Side-chain swaps in a nanobody against a UPF0147 family protein

The target is a UPF0147 family protein from Candidatus Woesearchaeota archaeon.

Target sequence: MIAKLQENINEILKALASLKEDESVPKNIRAKIEEIIVILNEDSDISGKVGKSLHTLDEVSEDLNIQPFIRTQIWNITSMLEKLNH

Starting nanobody, numbered sequentially along the chain: QVQLQESGGGLVQAGGSLRLSCAASGRTDSNYIMGWFRQAPGKEREFVAAINGSGGRTNYADSVKGRFTISRDNAKNTVYLQMNSLKPEDTAVYYCAAGRILLRGSALSYWGQGTQVTVSS

Computed backbone of the complex, before any changes:
């Protein structure tokens, strides 16, 4: 259970890294992605890290000017994180 | 490990309709999103539409919103793109994509070979 949870977090980190490196992603969105990567790599309580990460992603998804392509990636990462709380 | 096969493309007159299908085979999970991209000659591949695993969330490019509808049938592992009110500018090769993230060149994304849609005036 704990090993599977960490494996799922590692999958999320890979997705975030891929998105961060994509040049089509605006700089402000990349900064938020880096914030989440830092949070998920902290040596701290997983539930707390997930909650902080979801809050940061919610800020990104409230951006009405975000490209639909980027929005799609963001809500899939959000969905992956939400499943860790169940 | 996921294979995608598009179908349903063809030649259609402006104002017409087409329905594209993309069947997925291999391992999928509930975190896989599916979507459609298109690429016209001499242009970059652009996003068209995406749908999440449950079908509850969809996103569309502004250029197709209101004319195209993405849907999925999870029993058949198939995603559909209903294209109405087609315009000559919709002419492109349409690619199906699936994965945890939909990025070109990413190992987290799988792509089909494409199906041609040609809209004549």
């Amino acid at each position: 259970m704990i090993a599977k949870l960490q494996e799922n977090i590692n999958e999320i980190l890979k997705a975030l890294a891929s998105l961060k490196e994509d040049e089509s992603v605006p700089k402000n969105i990349r900064a938020k992605i880096e914030e989440i990567i830092v949070i998920l790599n902290e040596d701290s309580d997983i539930s707390g890290k997930v909650g902080k990460s979801l809050h940061t992603l919610d800020e990104v998804s409230e951006d009405l000017n975000i490209q639909p392509f980027i929005r799609t990636q963001i809500w899939n990462i959000t969905s992956m994180l939400e499943k860790l709380n169940h | 490990q996921v294979q995608l096969q598009e179908s349903g493309g063809g030649l259609v007159q402006a104002g017409g309709s087409l329905r594209l299908s993309c069947a997925a085979s291999g391992r999928t999970d509930s975190n896989y999103i599916m979507g459609w991209f298109r690429q016209a000659p001499g242009k970059e591949r652009e996003f068209v539409a995406a749908i999440n695993g449950s079908g509850g969330r969809t996103n569309y490019a502004d250029s197709v919103k209101g004319r195209f509808t993405i849907s999925r049938d999870n029993a058949k592992n198939t995603v559909y793109l209903q294209m109405n009110s087609l315009k000559p500018e919709d002419t492109a090769v349409y690619y199906c994509a699936a994965g945890r993230i939909l990025l070109r060149g990413s190992a987290l994304s799988y792509w089909g070979q494409g199906t041609q849609v040609t809209v004549s005036s």

All structures and outcomes here are computational predictions, not measurements.

Round 1 makes I33A and S106G in the starting design, which serves as the template until a variant beats it. The nanobody's I33, in CDR1, rests against target N76, and S106, in CDR3, grazes target S18. Here's the takeaway for this pair: predicted binding deteriorates. The variant has no reliable pose, so its contacts are unknown. Trimming I33 may leave a gap, but the glycine could also contribute.

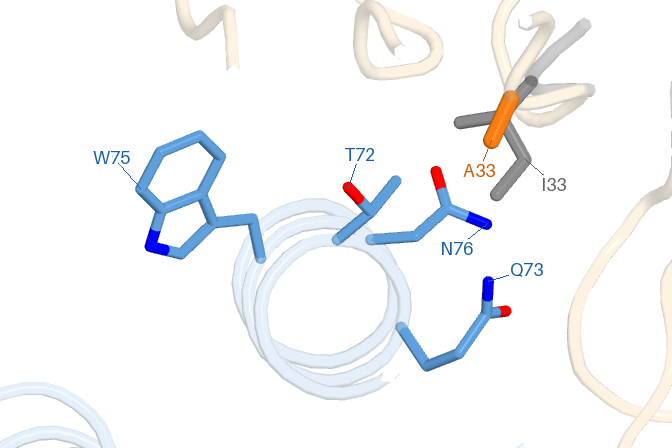
I33A near target T72, Q73, W75 and N76, with the old side chain gray, the new one orange and target residues blue. Here and below, any dashes link polar atoms that lie close in one sampled model; the discussion ignores those that don't recur across predictions.

Round 2 tries L102P and L103D in CDR3. L102 makes a backbone hydrogen bond to target Q73, and L103 lies against target S18, L19 and F69. With these swaps, predicted binding comes out weaker than for the template. No dependable pose emerges. Proline removes a backbone NH and aspartate brings charge to a greasy patch, and either could be costly.

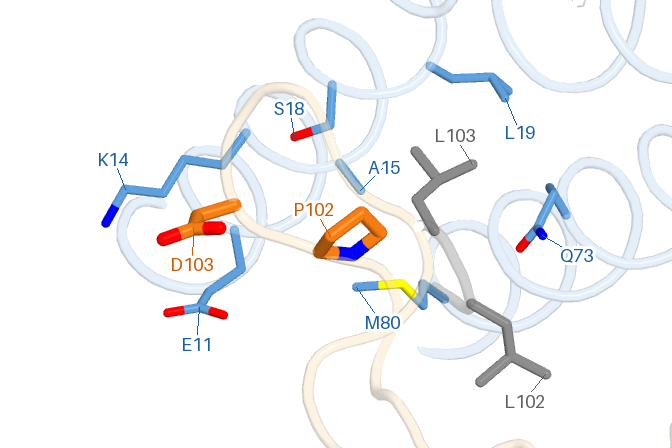
L102P and L103D laid onto the earlier pose, near target A15, S18, L19 and Q73.

Round 3 is R100I. This CDR3 arginine forms a salt bridge with target E11, touches M80 and makes a backbone hydrogen bond to N76. Note: R100I is expected to strengthen the complex, and it becomes the template. Isoleucine keeps the backbone bond and sits against E11 and M80. The salt bridge is evidently dispensable, perhaps because a compact, branched side chain fits here better than a long, flexible one.

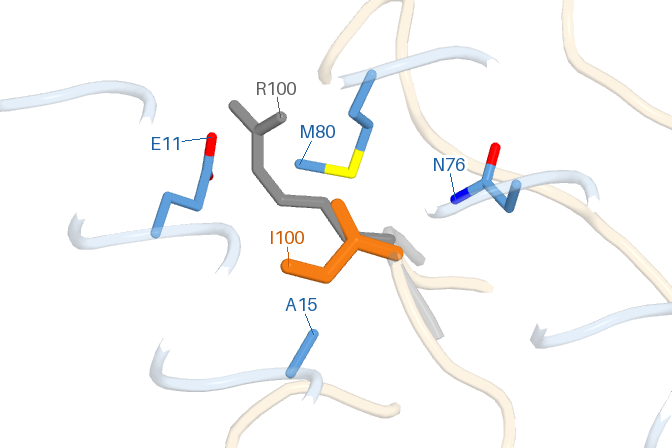
R100I near target E11, A15, N76 and M80.

Round 4 combines I101H, L102G and S106Q in CDR3. I101 contacts target A15, L19 and Q73, L102 bonds to Q73 through its backbone, and S106 brushes S18. For this variant, predicted affinity declines sharply, and its placement is uncertain. A polar ring may be a poor match for A15 and L19, though the three swaps cannot be separated.

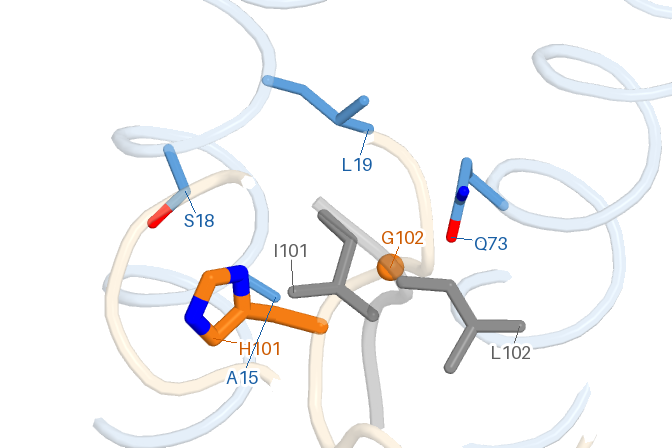
I101H and L102G laid onto the earlier pose, near target A15, S18, L19 and Q73.

Round 5 is N31L in CDR1. The asparagine hydrogen-bonds to target K83, touches M80 and makes a backbone bond to N76. When N31L is introduced into the template, modelled binding declines. Leucine holds no lasting contact. Nanobody Y32 picks up target E11 and M80, while L108 loses target A15. The likely cost is the amide, whose bond to K83 leucine cannot reproduce.

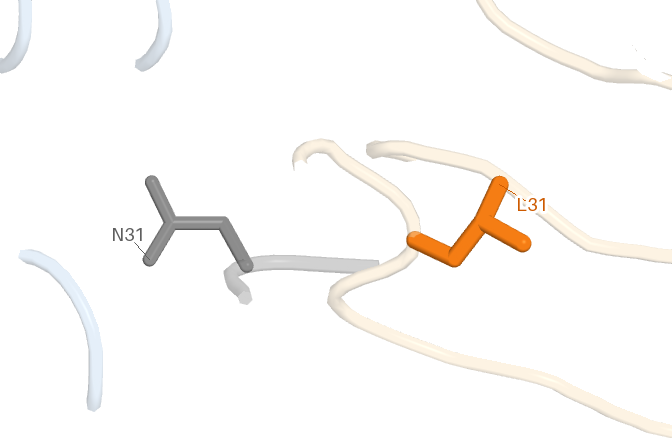
N31L with the old binder laid onto the new pose, and no target residue close enough to draw.

Round 6 brings A50V, G99D and L102G. A50, in CDR2, sits against target T72. In CDR3, G99 skims target N76 and L102 has its backbone bond to Q73. Here's the takeaway for this trio: predicted binding deteriorates badly. No trustworthy pose results. Crowding at 50, a buried charge at 99 and a looser loop at 102 are all possible causes.

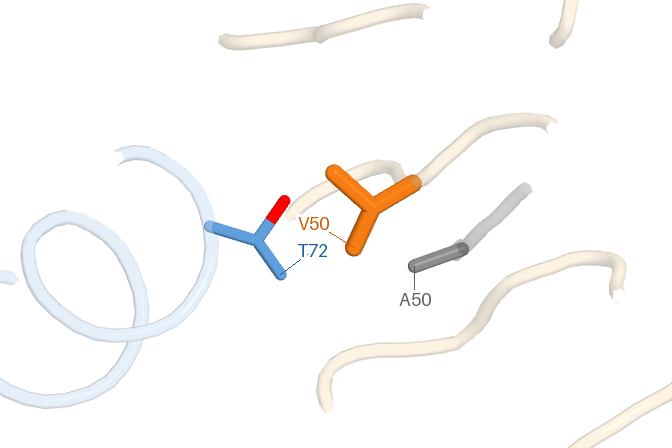
A50V beside target T72.

Round 7 tries N52L and G53L, at CDR2 positions with no steady hold on the template's target. With this pair, predicted binding comes out much stronger than for the template, and both swaps are carried forward. L52 settles against target W75 and N76, while L53 makes no regular contact. Nanobody S54 gains a hydrogen bond to target K83 and I100 reaches A15, though A50 leaves T72. Leucine covering the tryptophan ring is a plausible reason, but L53 may also help by reshaping the loop.

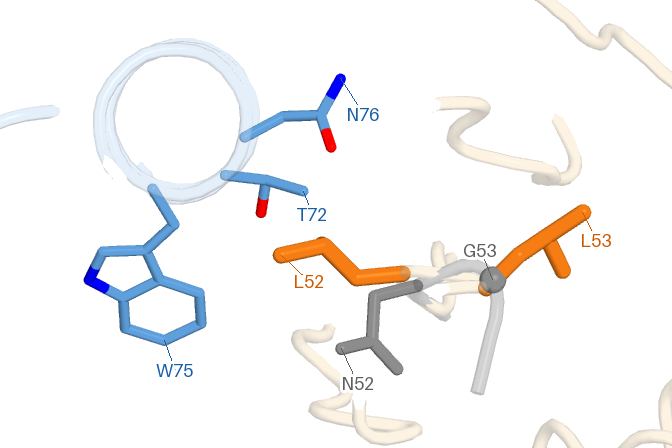
N52L and G53L near target T72, W75 and N76.

Round 8 makes G105S and L108P in CDR3. G105 has no consistent contact, and L108 leans on target K14 and A15. Note: the pair is expected to weaken the complex greatly. S105 stays clear of the target, and P108 meets S18. Nanobody I33 gains target Q73, but I100 loses A15 and L103 loses F69. Together the swaps probably shift the loop.

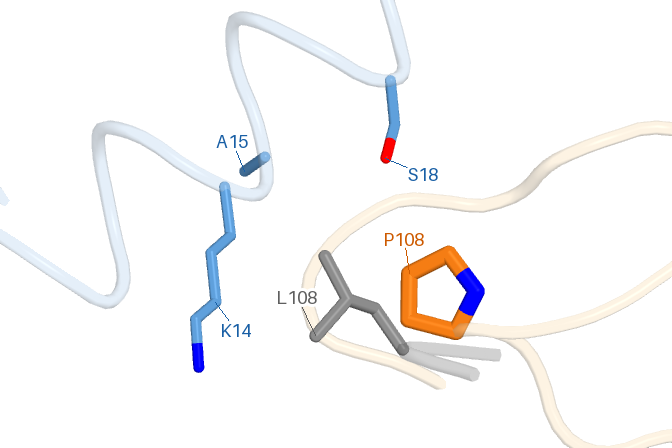
L108P near target K14, A15 and S18.

Round 9 combines R104G, A107S and L108P in CDR3. Neither R104 nor A107 steadily engages the target, while L108 touches target K14 and A15. For this variant, predicted affinity improves, and it takes over as the template. G104 and S107 make backbone hydrogen bonds to target S18, S107 also meets K14, and P108 loses steady contact. Nanobody I33, I101 and L102 gain target Q73, I77 and F69 respectively, while I100 gives up A15 and L103 gives up S18. The loop seems to reseat with its backbone against the helix. L108P also appears in round 8, so its effect may depend on its neighbours.

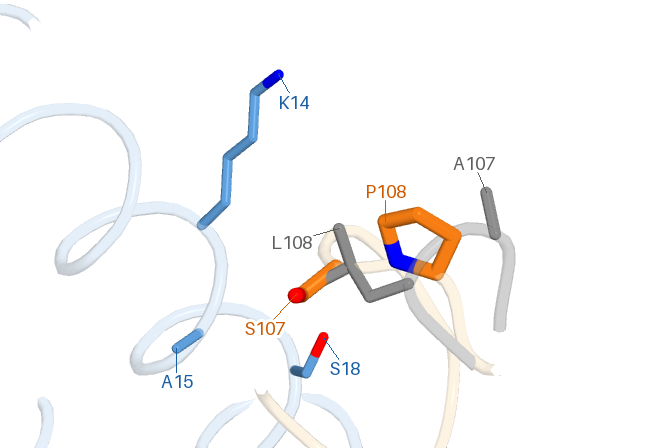
A107S and L108P near target K14, A15 and S18, with the old binder laid onto the new pose.

Round 10 tries S30D, I100P and G104A. S30, in CDR1, grazes target K83. I100 contacts target E11 and M80 and bonds to N76, and G104 bonds to S18. When these are introduced into the template, modelled binding declines steeply. D30 still only grazes K83, P100 keeps just the N76 bond, and A104 loses S18. Nanobody L103 also lets go of target Q73, and S106 of K14. The two CDR3 swaps both restrict the backbone and may distort the loop.

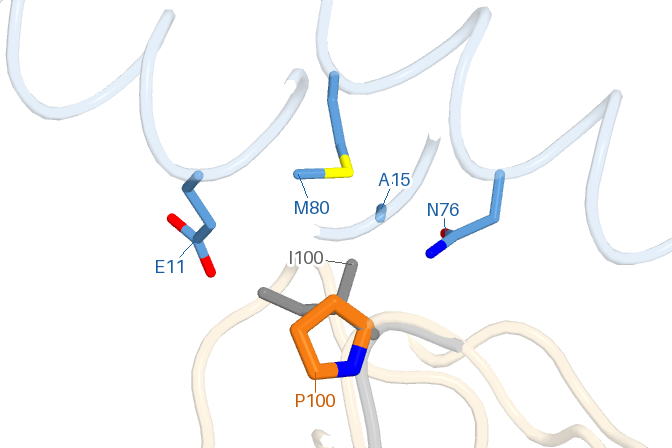
I100P near target E11, A15, N76 and M80.

Round 11 is L102K with S107F. L102 touches target F69 and bonds to Q73, while S107 touches K14 and bonds to S18. Here's the takeaway for this pair: predicted binding deteriorates severely. The pose is unresolved. Lysine may suit F69 poorly, or phenylalanine may be too bulky for a stretch lying close to the helix.

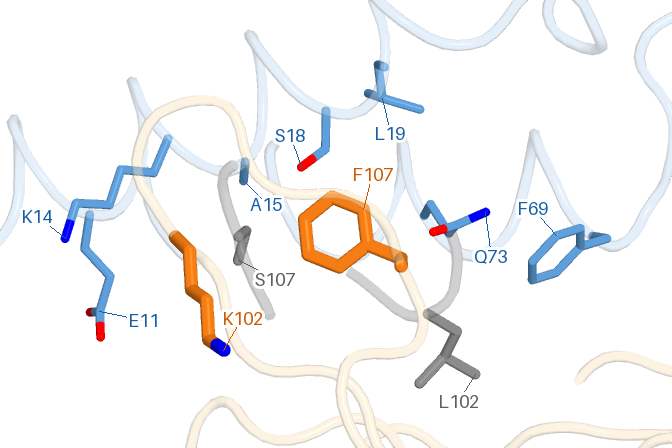
L102K and S107F laid onto the earlier pose, near target K14, S18, F69 and Q73.

Round 12 is L103F. The leucine nestles among target L19, D22, F69 and Q73, with a backbone bond to Q73. With L103F, predicted binding comes out weaker than for the template. Phenylalanine keeps those neighbours and adds V25, but the backbone bond disappears. The larger ring probably nudges the main chain out of position.

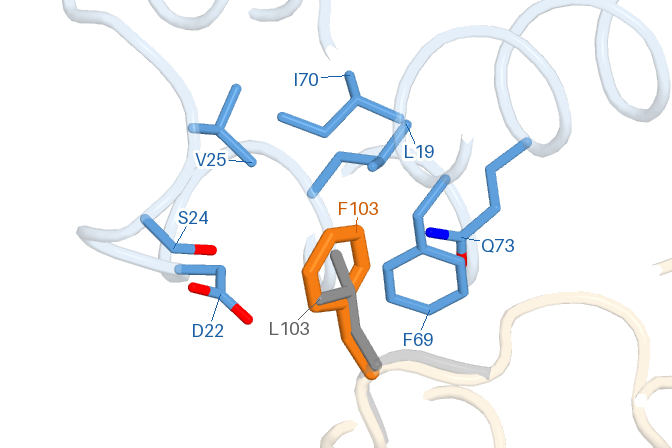
L103F among target L19, D22, V25, F69 and Q73.

Round 13 is Y32S, at a CDR1 tyrosine that only brushes target N76. Note: Y32S is expected to weaken the complex substantially. Serine makes no stable contact, and in CDR3, G104 loses its bond to target S18 while S106 and S107 lose K14. These indirect losses suggest that the tyrosine props up CDR3.

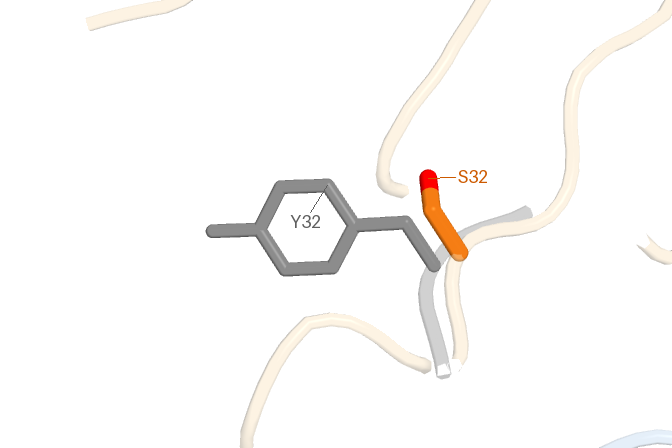
Y32S, with no target residue close enough to draw.

Round 14 combines N59S, L102F and S107D. N59, in CDR2, hydrogen-bonds to target T72 and the P68 backbone and lies against P68 and W75. L102 engages target F69 and Q73, and S107 engages K14 and S18. For this variant, predicted affinity declines markedly. S59 keeps its hydrogen bonds but trades P68 and W75 packing for T72. F102 retains leucine's contacts, and D107 detaches. Nanobody S30 and S54 gain bonds to target K83 and S79, but F47 loses P68, I101 loses S18 and L103 loses its Q73 bond. Losses across both loops probably outweigh the gains.

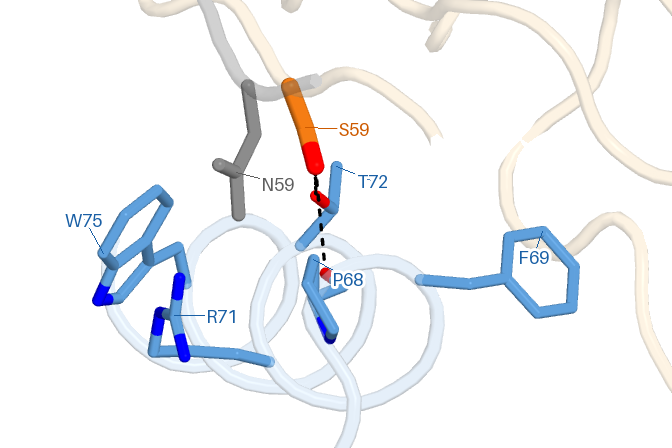
N59S near target P68, T72 and W75.

Round 15 pairs I100R, restoring the original residue, with G104P. I100 contacts target E11, M80 and N76, and G104 bonds to S18. When the pair is introduced into the template, modelled binding declines heavily. R100 touches M80 and makes backbone bonds to Q73 and N76, without regaining its salt bridge. P104 loses S18 and just reaches D22. Nanobody S30 and S54 gain bonds to target K83 and S79, while F37 loses F69 and I101 loses Q73. Round 3 already counts against arginine, and proline likely adds strain.

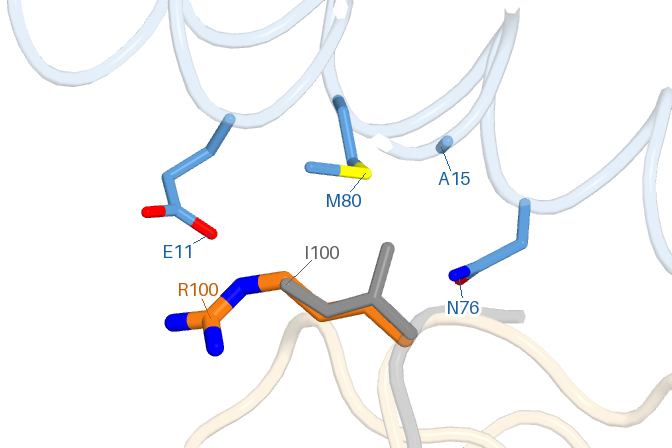
I100R near target E11, A15, N76 and M80.

Round 16 makes S54T and L103Y. S54, in CDR2, hydrogen-bonds to target K83, and L103 sits among target L19, D22, F69 and Q73. Here's the takeaway for these swaps: predicted binding deteriorates greatly. T54 keeps its bond and adds packing against K83. Y103 retains only F69, and neighbouring G104 loses target S18. Given round 12, the bulky ring is the likelier cause.

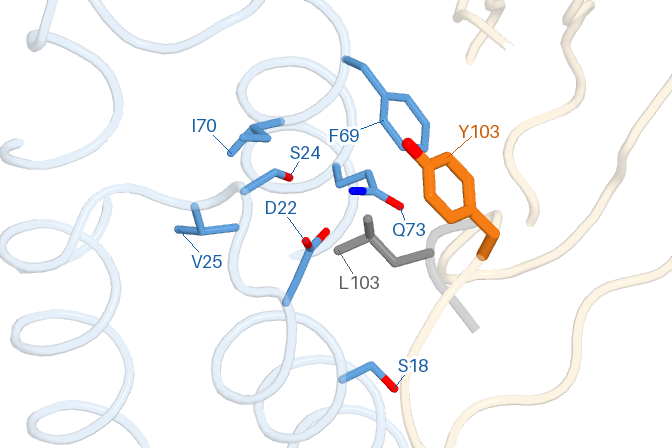
L103Y near target S18, D22, F69 and Q73.

Round 17 is I33Y. The isoleucine now lies against target T72, Q73 and N76. With I33Y, predicted binding comes out far weaker than for the template. No convincing pose is found. Tyrosine is probably too large for a site that isoleucine fills snugly.

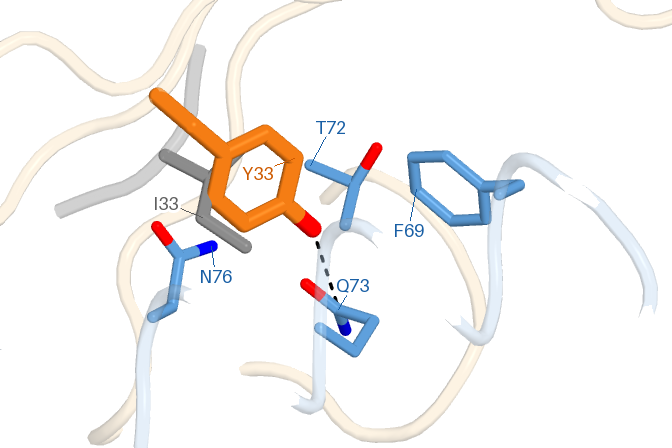
I33Y near target F69, T72, Q73 and N76.

Round 18 tries I33Q and R57A. I33 touches target T72, Q73 and N76, and R57, in CDR2, lies along target W75. Note: the pair is expected to weaken the complex considerably. The pose is again uncertain. Glutamine may lack the shape needed at 33, and alanine may leave W75 uncovered.

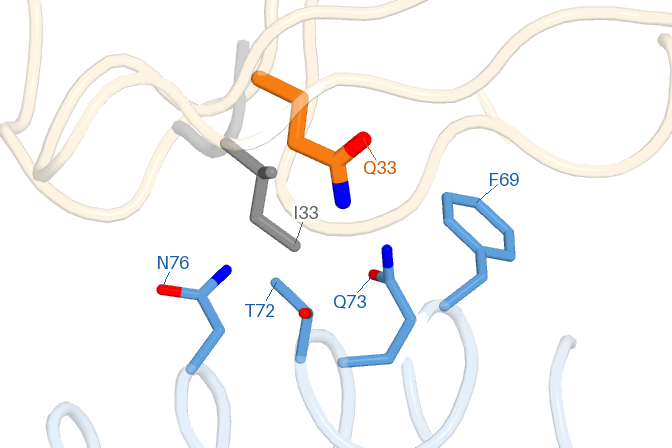
I33Q near target F69, T72, Q73 and N76.

Round 19 is I100F. The isoleucine rests on target E11 and M80, with a backbone bond to N76. For the I100F variant, predicted affinity declines sharply. Only the backbone bond survives, and nanobody I101 and L102 lose target S18 and F69. Nanobody D29 no longer sits near the like-charged target E11, but that does not compensate. Shape appears to matter here beyond hydrophobicity.

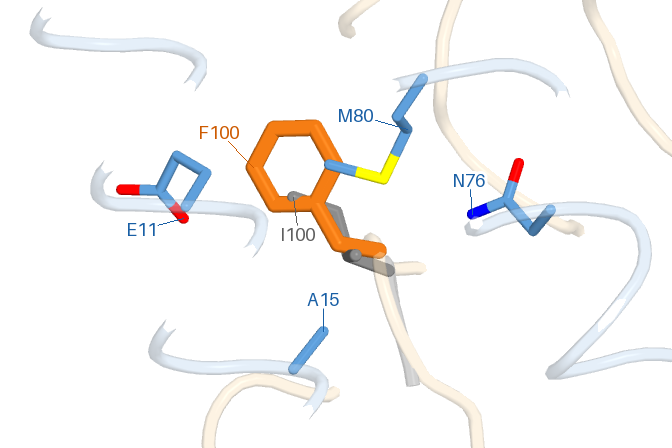
I100F near target E11, A15, N76 and M80.

The best design overall is the round 9 template, carrying N52L, G53L, R100I, R104G, A107S and L108P. Its interface is modelled with confidence, and it is predicted to bind far better than the start.

Final sequence: QVQLQESGGGLVQAGGSLRLSCAASGRTDSNYIMGWFRQAPGKEREFVAAILLSGGRTNYADSVKGRFTISRDNAKNTVYLQMNSLKPEDTAVYYCAAGIILLGGSSPSYWGQGTQVTVSS

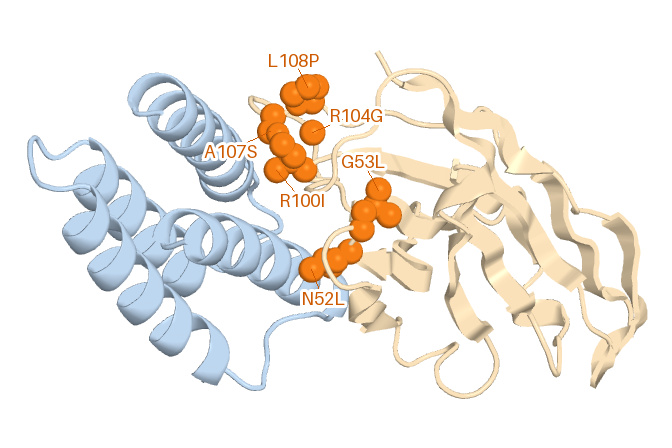
The whole final complex, with the target pale blue, the binder pale orange and the side chains that differ from the start as orange spheres.

On this largely helical target surface, the predictions favor medium-sized aliphatic side chains. In the nanobody, that means I33 against target T72, Q73 and N76, L52 on W75, I100 by E11 and M80, and I101 to L103 across A15, L19, F69 and Q73. Framework F37 and F47 help cover target F69. Around this core, the favored design uses small polar residues, with nanobody N31 and S54 bonding to target K83 and N59 to T72 and P68. Nanobody G104, S106 and S107 let the CDR3 backbone bond to target S18, and Y32 seems needed to support that loop.

The predictions argue against aromatic rings at nanobody positions 33, 100 and 103, arginine at 100, leucine at 31 and serine at 32. Replacing G104, S107 or any of I101 to L103 with charged or backbone-restricting residues also looks risky, though that evidence comes from combined swaps.